# Fitting a minibinder to a PTS EIIB domain

A glycine with no side chain to shield its backbone sits at the start of a helix, beside a cluster of methionines. It marks our site on a PTS EIIB type-2 domain-containing protein from Bacillota.

Target sequence: MLKFVTVCGAGVGSSMMLRLYTQQILDSEQIDGTVEASDISSVSPNDYDVIITTSDFAERLRTNNNHIIRIDNMMDKEFLKSEILRVKNELGE

Starting minibinder, 64 residues: SEIDAMFEMMGADPIREVAREMREKHGMSDDEIADDLADFGMRQIDPTLDKKAVMARILEIIAQ

Every structure and outcome here comes from a predictive model, and none has been confirmed by experiment.

That glycine is target G13. Binder D36 hydrogen-bonds to the backbone there, binder F40 lies among target M17, M74 and M75, and the binder's second helix runs past target M16 and L20. Each mutant is made from the best design so far, the incumbent, and compared with it. All changes are in the binder.

## The methionine cluster and its surroundings

What do E17W in helix 2 and F40I in helix 3 do together? The mutant is predicted to bind worse. The tryptophan meets target L20 as the glutamate does, while the smaller isoleucine gains target G13 but gives up M17 and M75. Poorer coverage of those methionines may be the cost.

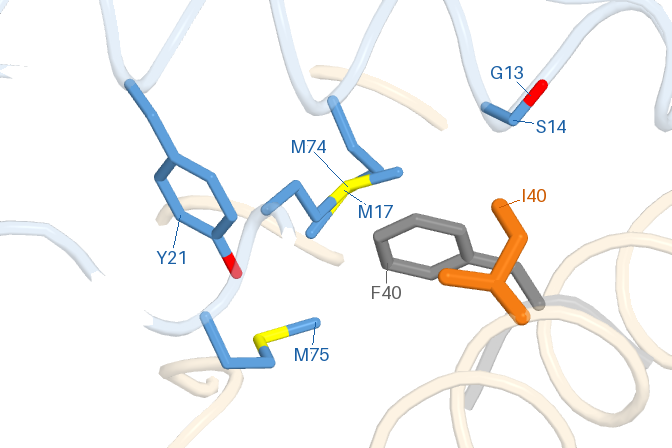
F40I near target M17, M74 and M75, with the old side chain gray, the new one orange and the target's residues blue. Dashes in these pictures mark polar contacts in a single prediction; a bond that most other predictions lack is treated as absent in the text.

How about E21R, D36V and F40H? By the model, binding is far less likely, and the binder cannot be reliably placed. In the incumbent, these positions supply a salt bridge to target R19, backbone hydrogen bonds to V12 and G13, and contact with the methionines. Any of these could matter.

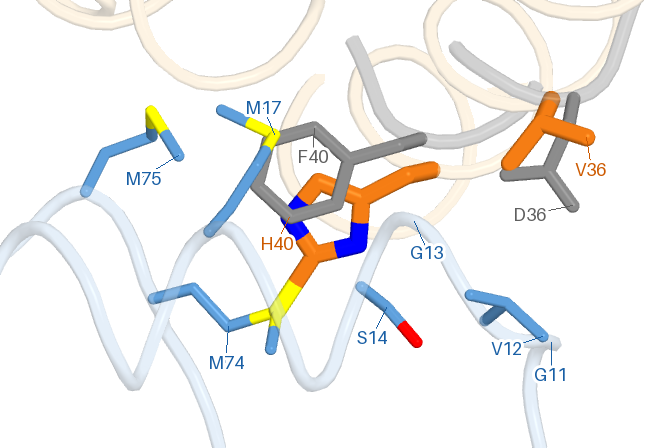
F40H and D36V with target V12, G13, M17 and M74.

Does reversing a charge in helix 1, with E2R, make a difference? This mutant is predicted to bind better and becomes the incumbent. Neither side chain keeps in touch with the target, so direct contacts do not explain the gain. Elsewhere, binder M10 reaches target M17 and binder Q44 bonds to the backbone of target D72, while binder R43 stops leaning on target A10.

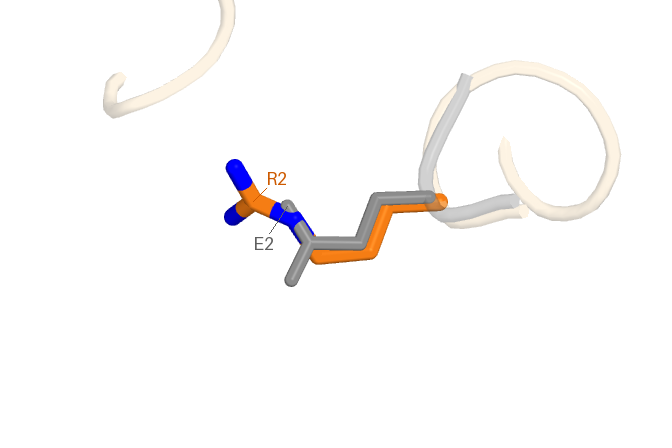
E2R, with no target residue near enough to draw.

Suppose we combine V18I, D36T and I45W? Predicted binding is much worse. Isoleucine keeps the valine's neighbours, target M16, M17 and L20. Threonine, however, only grazes target V12 and G13, without the aspartate's hydrogen bonds, and tryptophan only brushes target M75, where binder I45 rests.

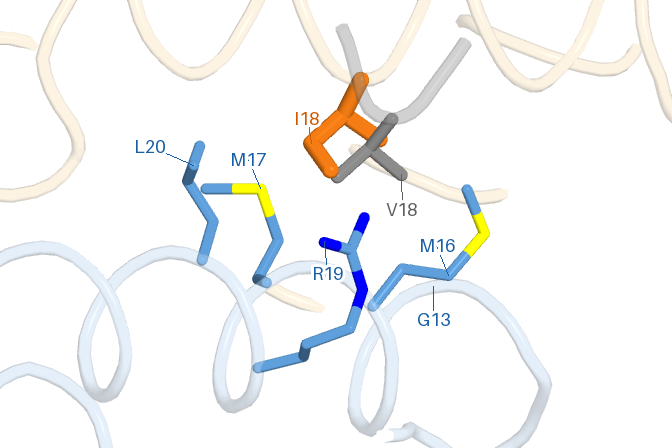
V18I beside target M16, M17 and L20.

What if Q44F puts a ring on helix 3? The model makes this mutant less likely to bind. Phenylalanine lies against target C8, A10 and M74, but cannot make the glutamine's hydrogen bonds to the backbone of D72 and M74. This target loop seems to favor a polar partner over added nonpolar contact.

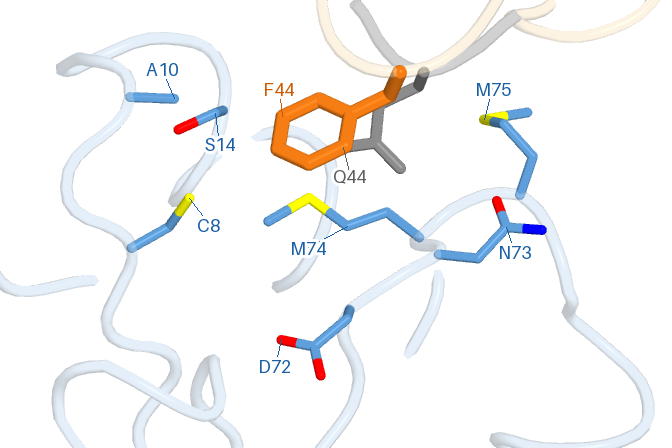
Q44F among target C8, A10, D72 and M74.

And M28R, in a binder loop, together with F40Q? Binding becomes much less likely in the model, which finds no dependable arrangement. The old side chains cover target V12 and the methionine cluster. Polar replacements plausibly suit these greasy surfaces poorly, though their effects cannot be separated.

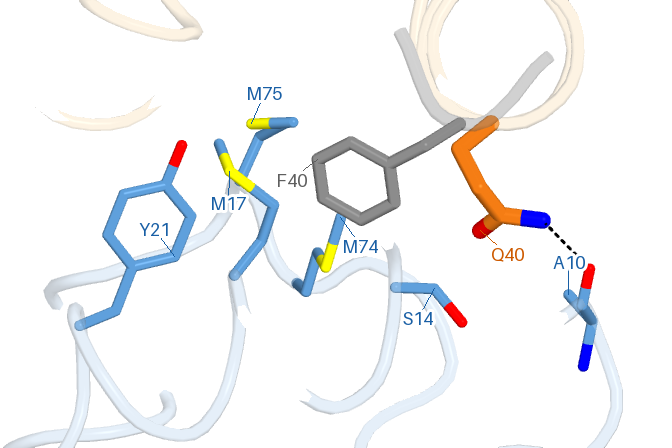
F40Q near target S14, M17, M74 and M75.

## The start and flank of the target helix

Where do E21F and D36S take us? To a mutant predicted to bind far worse. Phenylalanine still touches target M16 but has no charge to pair with R19. Serine keeps the hydrogen bond to target G13 and loses the one to V12.

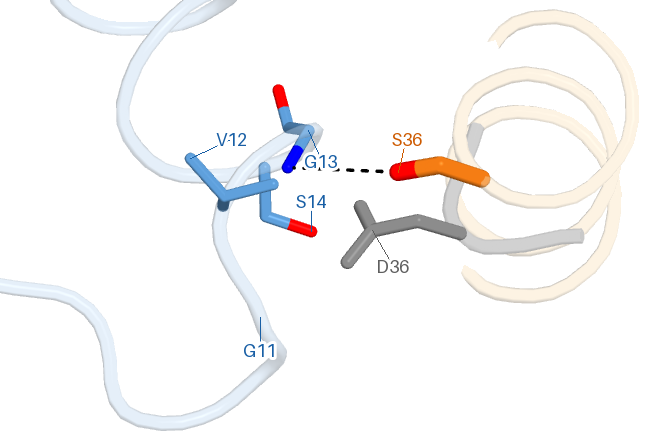
D36S beside target G11, V12, G13 and S14.

What comes of introducing hydroxyls with P14T and F40Y? The mutant is far less likely to bind, by the model. Threonine trades target Y21 for L20 and a hydrogen bond to Q24. Tyrosine retains only target S14, which suggests that its hydroxyl disturbs the ring's seat among the methionines.

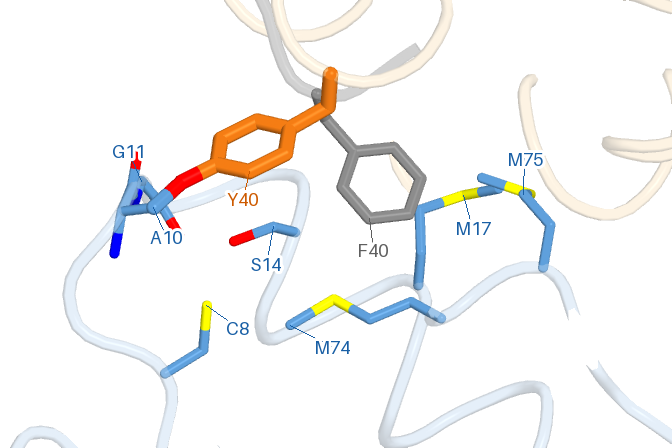
F40Y with target S14, M17, M74 and M75.

How does D36P fare on its own? It is predicted to bind worse. Proline touches target V12, but the hydrogen bonds to V12 and G13 are gone. The first turn of a helix has unpaired backbone NH groups, which probably explains why a carboxylate suits this spot.

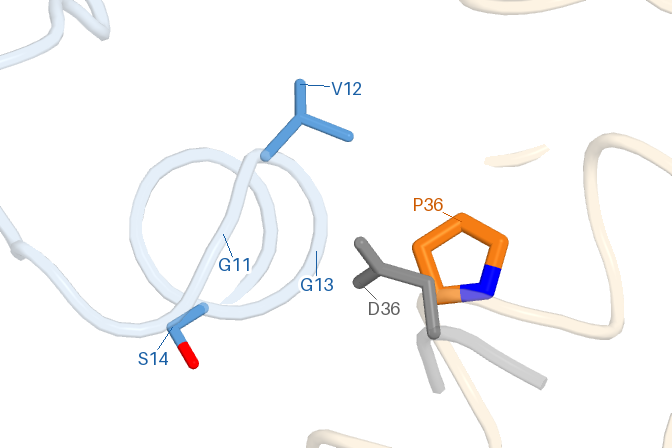
D36P next to target G11, V12 and G13.

Now what about E21D with L37Y? Modelled binding is far worse, with no trustworthy placement. Aspartate may be too short to reach target R19 as glutamate does, and tyrosine may crowd the leucine's space against target G13 and M17. Both remain guesses.

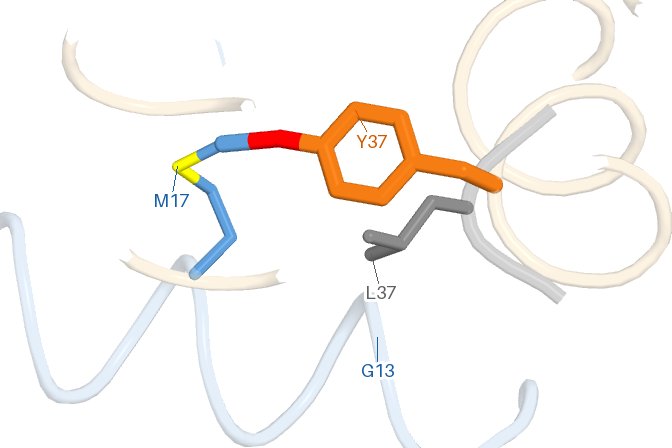
L37Y beside target G13 and M17.

## Along binder helices 2 and 3

What happens with P14I and M42R? The model finds binding more likely, and this mutant takes over as incumbent. Isoleucine keeps the proline's contacts with target M17 and Y21 and adds L20 and Q24. Position 42 has no lasting contact before or after. The broader fit is a tempting explanation, but neither change is tested alone.

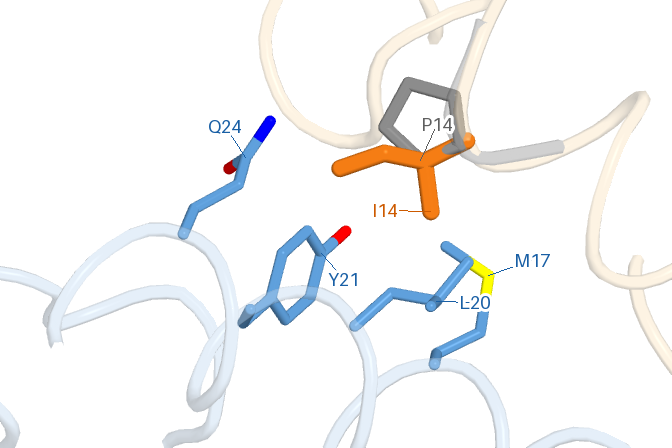
P14I against target M17, L20, Y21 and Q24.

What follows from F40H and R43Y? The mutant is expected to bind much worse. Histidine gains a hydrogen bond to target S14 but loses M75. Tyrosine finds no stable partner, forfeiting the arginine's bond to the backbone of target A10. Binder M9 also loses its backbone hydrogen bond to target K77.

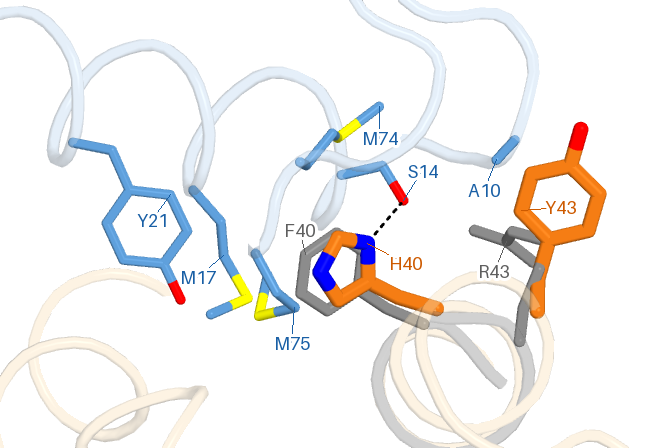
F40H and R43Y near target A10, S14, M17 and M75.

And if position 14 grows, with I14W? By the model, this mutant is far less likely to bind, and its position on the target is uncertain. The surface around target L20 and Y21 accepts proline or isoleucine, but an indole ring is probably too bulky.

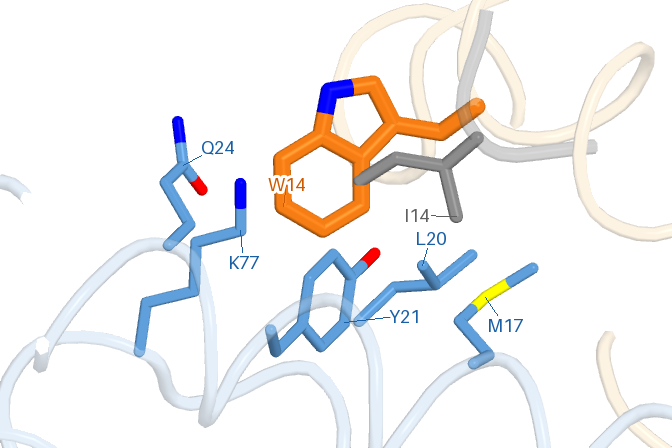
I14W with target M17, L20, Y21, Q24 and K77.

What do you expect of M10V, E17F and F40Y? The prediction is for far worse binding, and no credible complex emerges. In the incumbent, position 10 meets target M17 and Y21, position 17 meets L20, and position 40 sits in the methionine cluster. Tyrosine at 40 is again a suspect, but again has company.

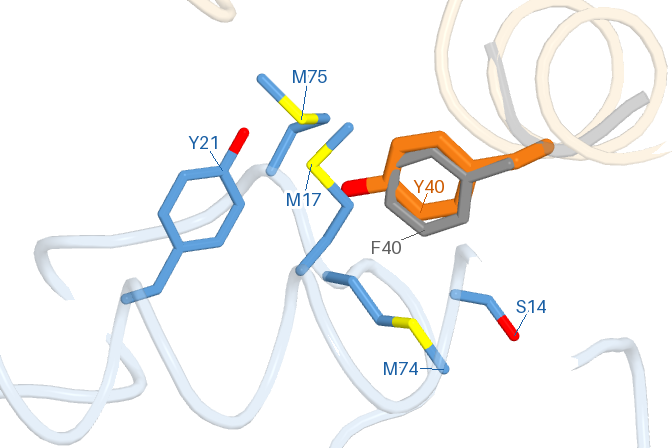
F40Y near target M17, Y21, M74 and M75.

How do two tryptophans, M22W and M28W, sit around target V12? They leave the mutant much less likely to bind, according to the model. Both still touch V12, but position 22 loses target G13, and binder H26 and D36 lose, respectively, their contact and hydrogen bond with V12. The large rings may be pushing their neighbours away.

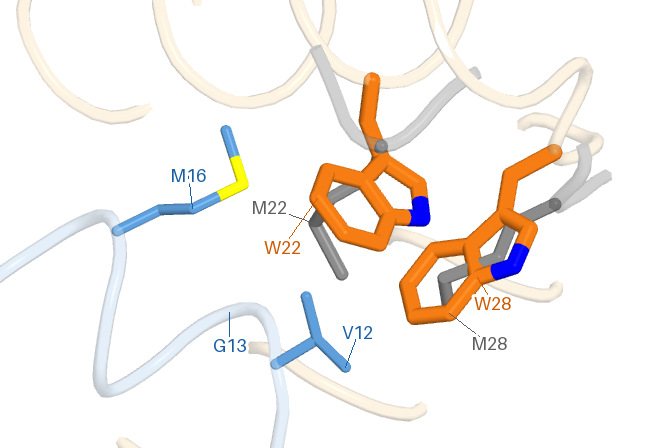
M22W and M28W around target V12, G13 and M16.

What about I14P, I15V and I33V together? This mutant is predicted to bind better and is the new incumbent. The restored proline keeps target L20 and Y21 but gives up M17 and Q24. Valine at 15 only skims target M17, which the isoleucine presses against, and position 33 makes no consistent contact either way. These thinner contacts do not explain the gain.

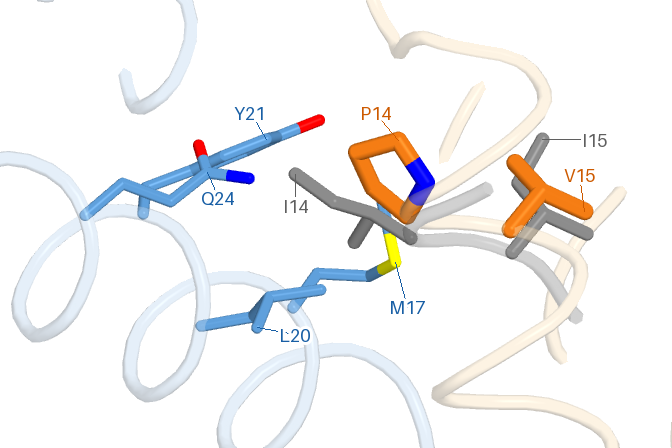
I14P and I15V beside target M17, L20, Y21 and Q24.

What if M22N makes one position polar while D36L makes another nonpolar? Binding is predicted to be far worse. Asparagine keeps target M16 but loses V12 and G13, and leucine holds none of the aspartate's contacts. Both changes withdraw from the start of the target helix, the likely source of the loss.

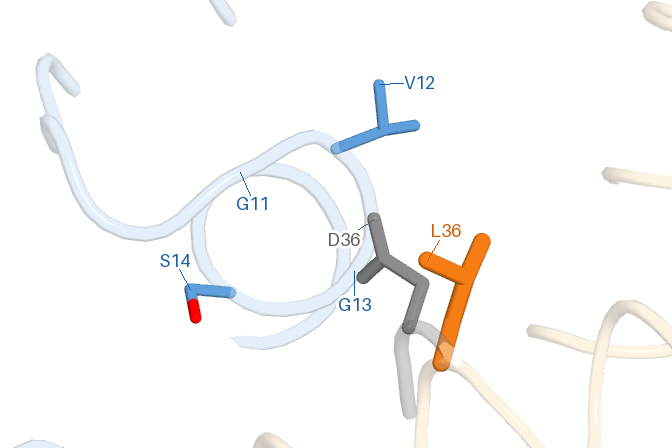
D36L with target G11, V12, G13 and S14.

## The whole interface

The best design carries E2R, I15V, I33V and M42R, with proline back at 14. It is predicted to bind far better than the start, and the model is confident of its interface.

Final sequence: SRIDAMFEMMGADPVREVAREMREKHGMSDDEVADDLADFGRRQIDPTLDKKAVMARILEIIAQ

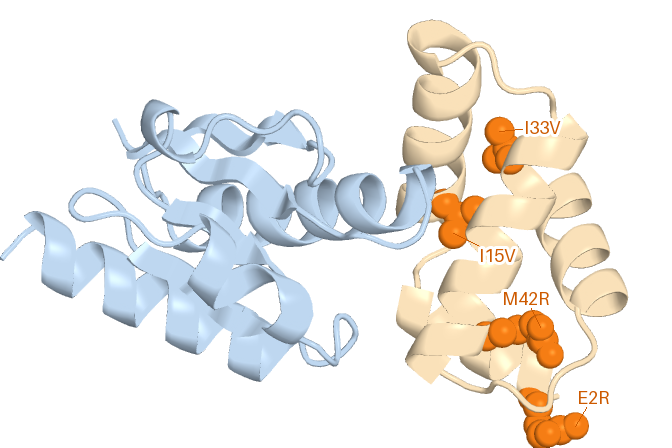
The final complex, with the target pale blue, the binder pale orange and the side chains that differ from the start as orange spheres.

So what does this target want? The predictions favor polar side chains facing its open backbone: binder D36 at target V12 and G13, and binder Q44 at target D72 and M74. Single changes support both. They also favor a compact, nonpolar residue at binder position 14, proline or isoleucine, against target L20 and Y21.

On the weaker evidence of combined changes, they favor binder F40 in the methionine cluster, L37 beside it, and flexible M22 and M28 around target V12. The same goes for binder E21 opposite target R19 and binder R43 at target A10.

The predictions discourage trading those hydrogen bonds for nonpolar contact, putting polar groups at 40, or adding bulky rings to the interface. The retained changes all lie at or beyond its fringe, which suggests preserving the central contacts and exploring around them.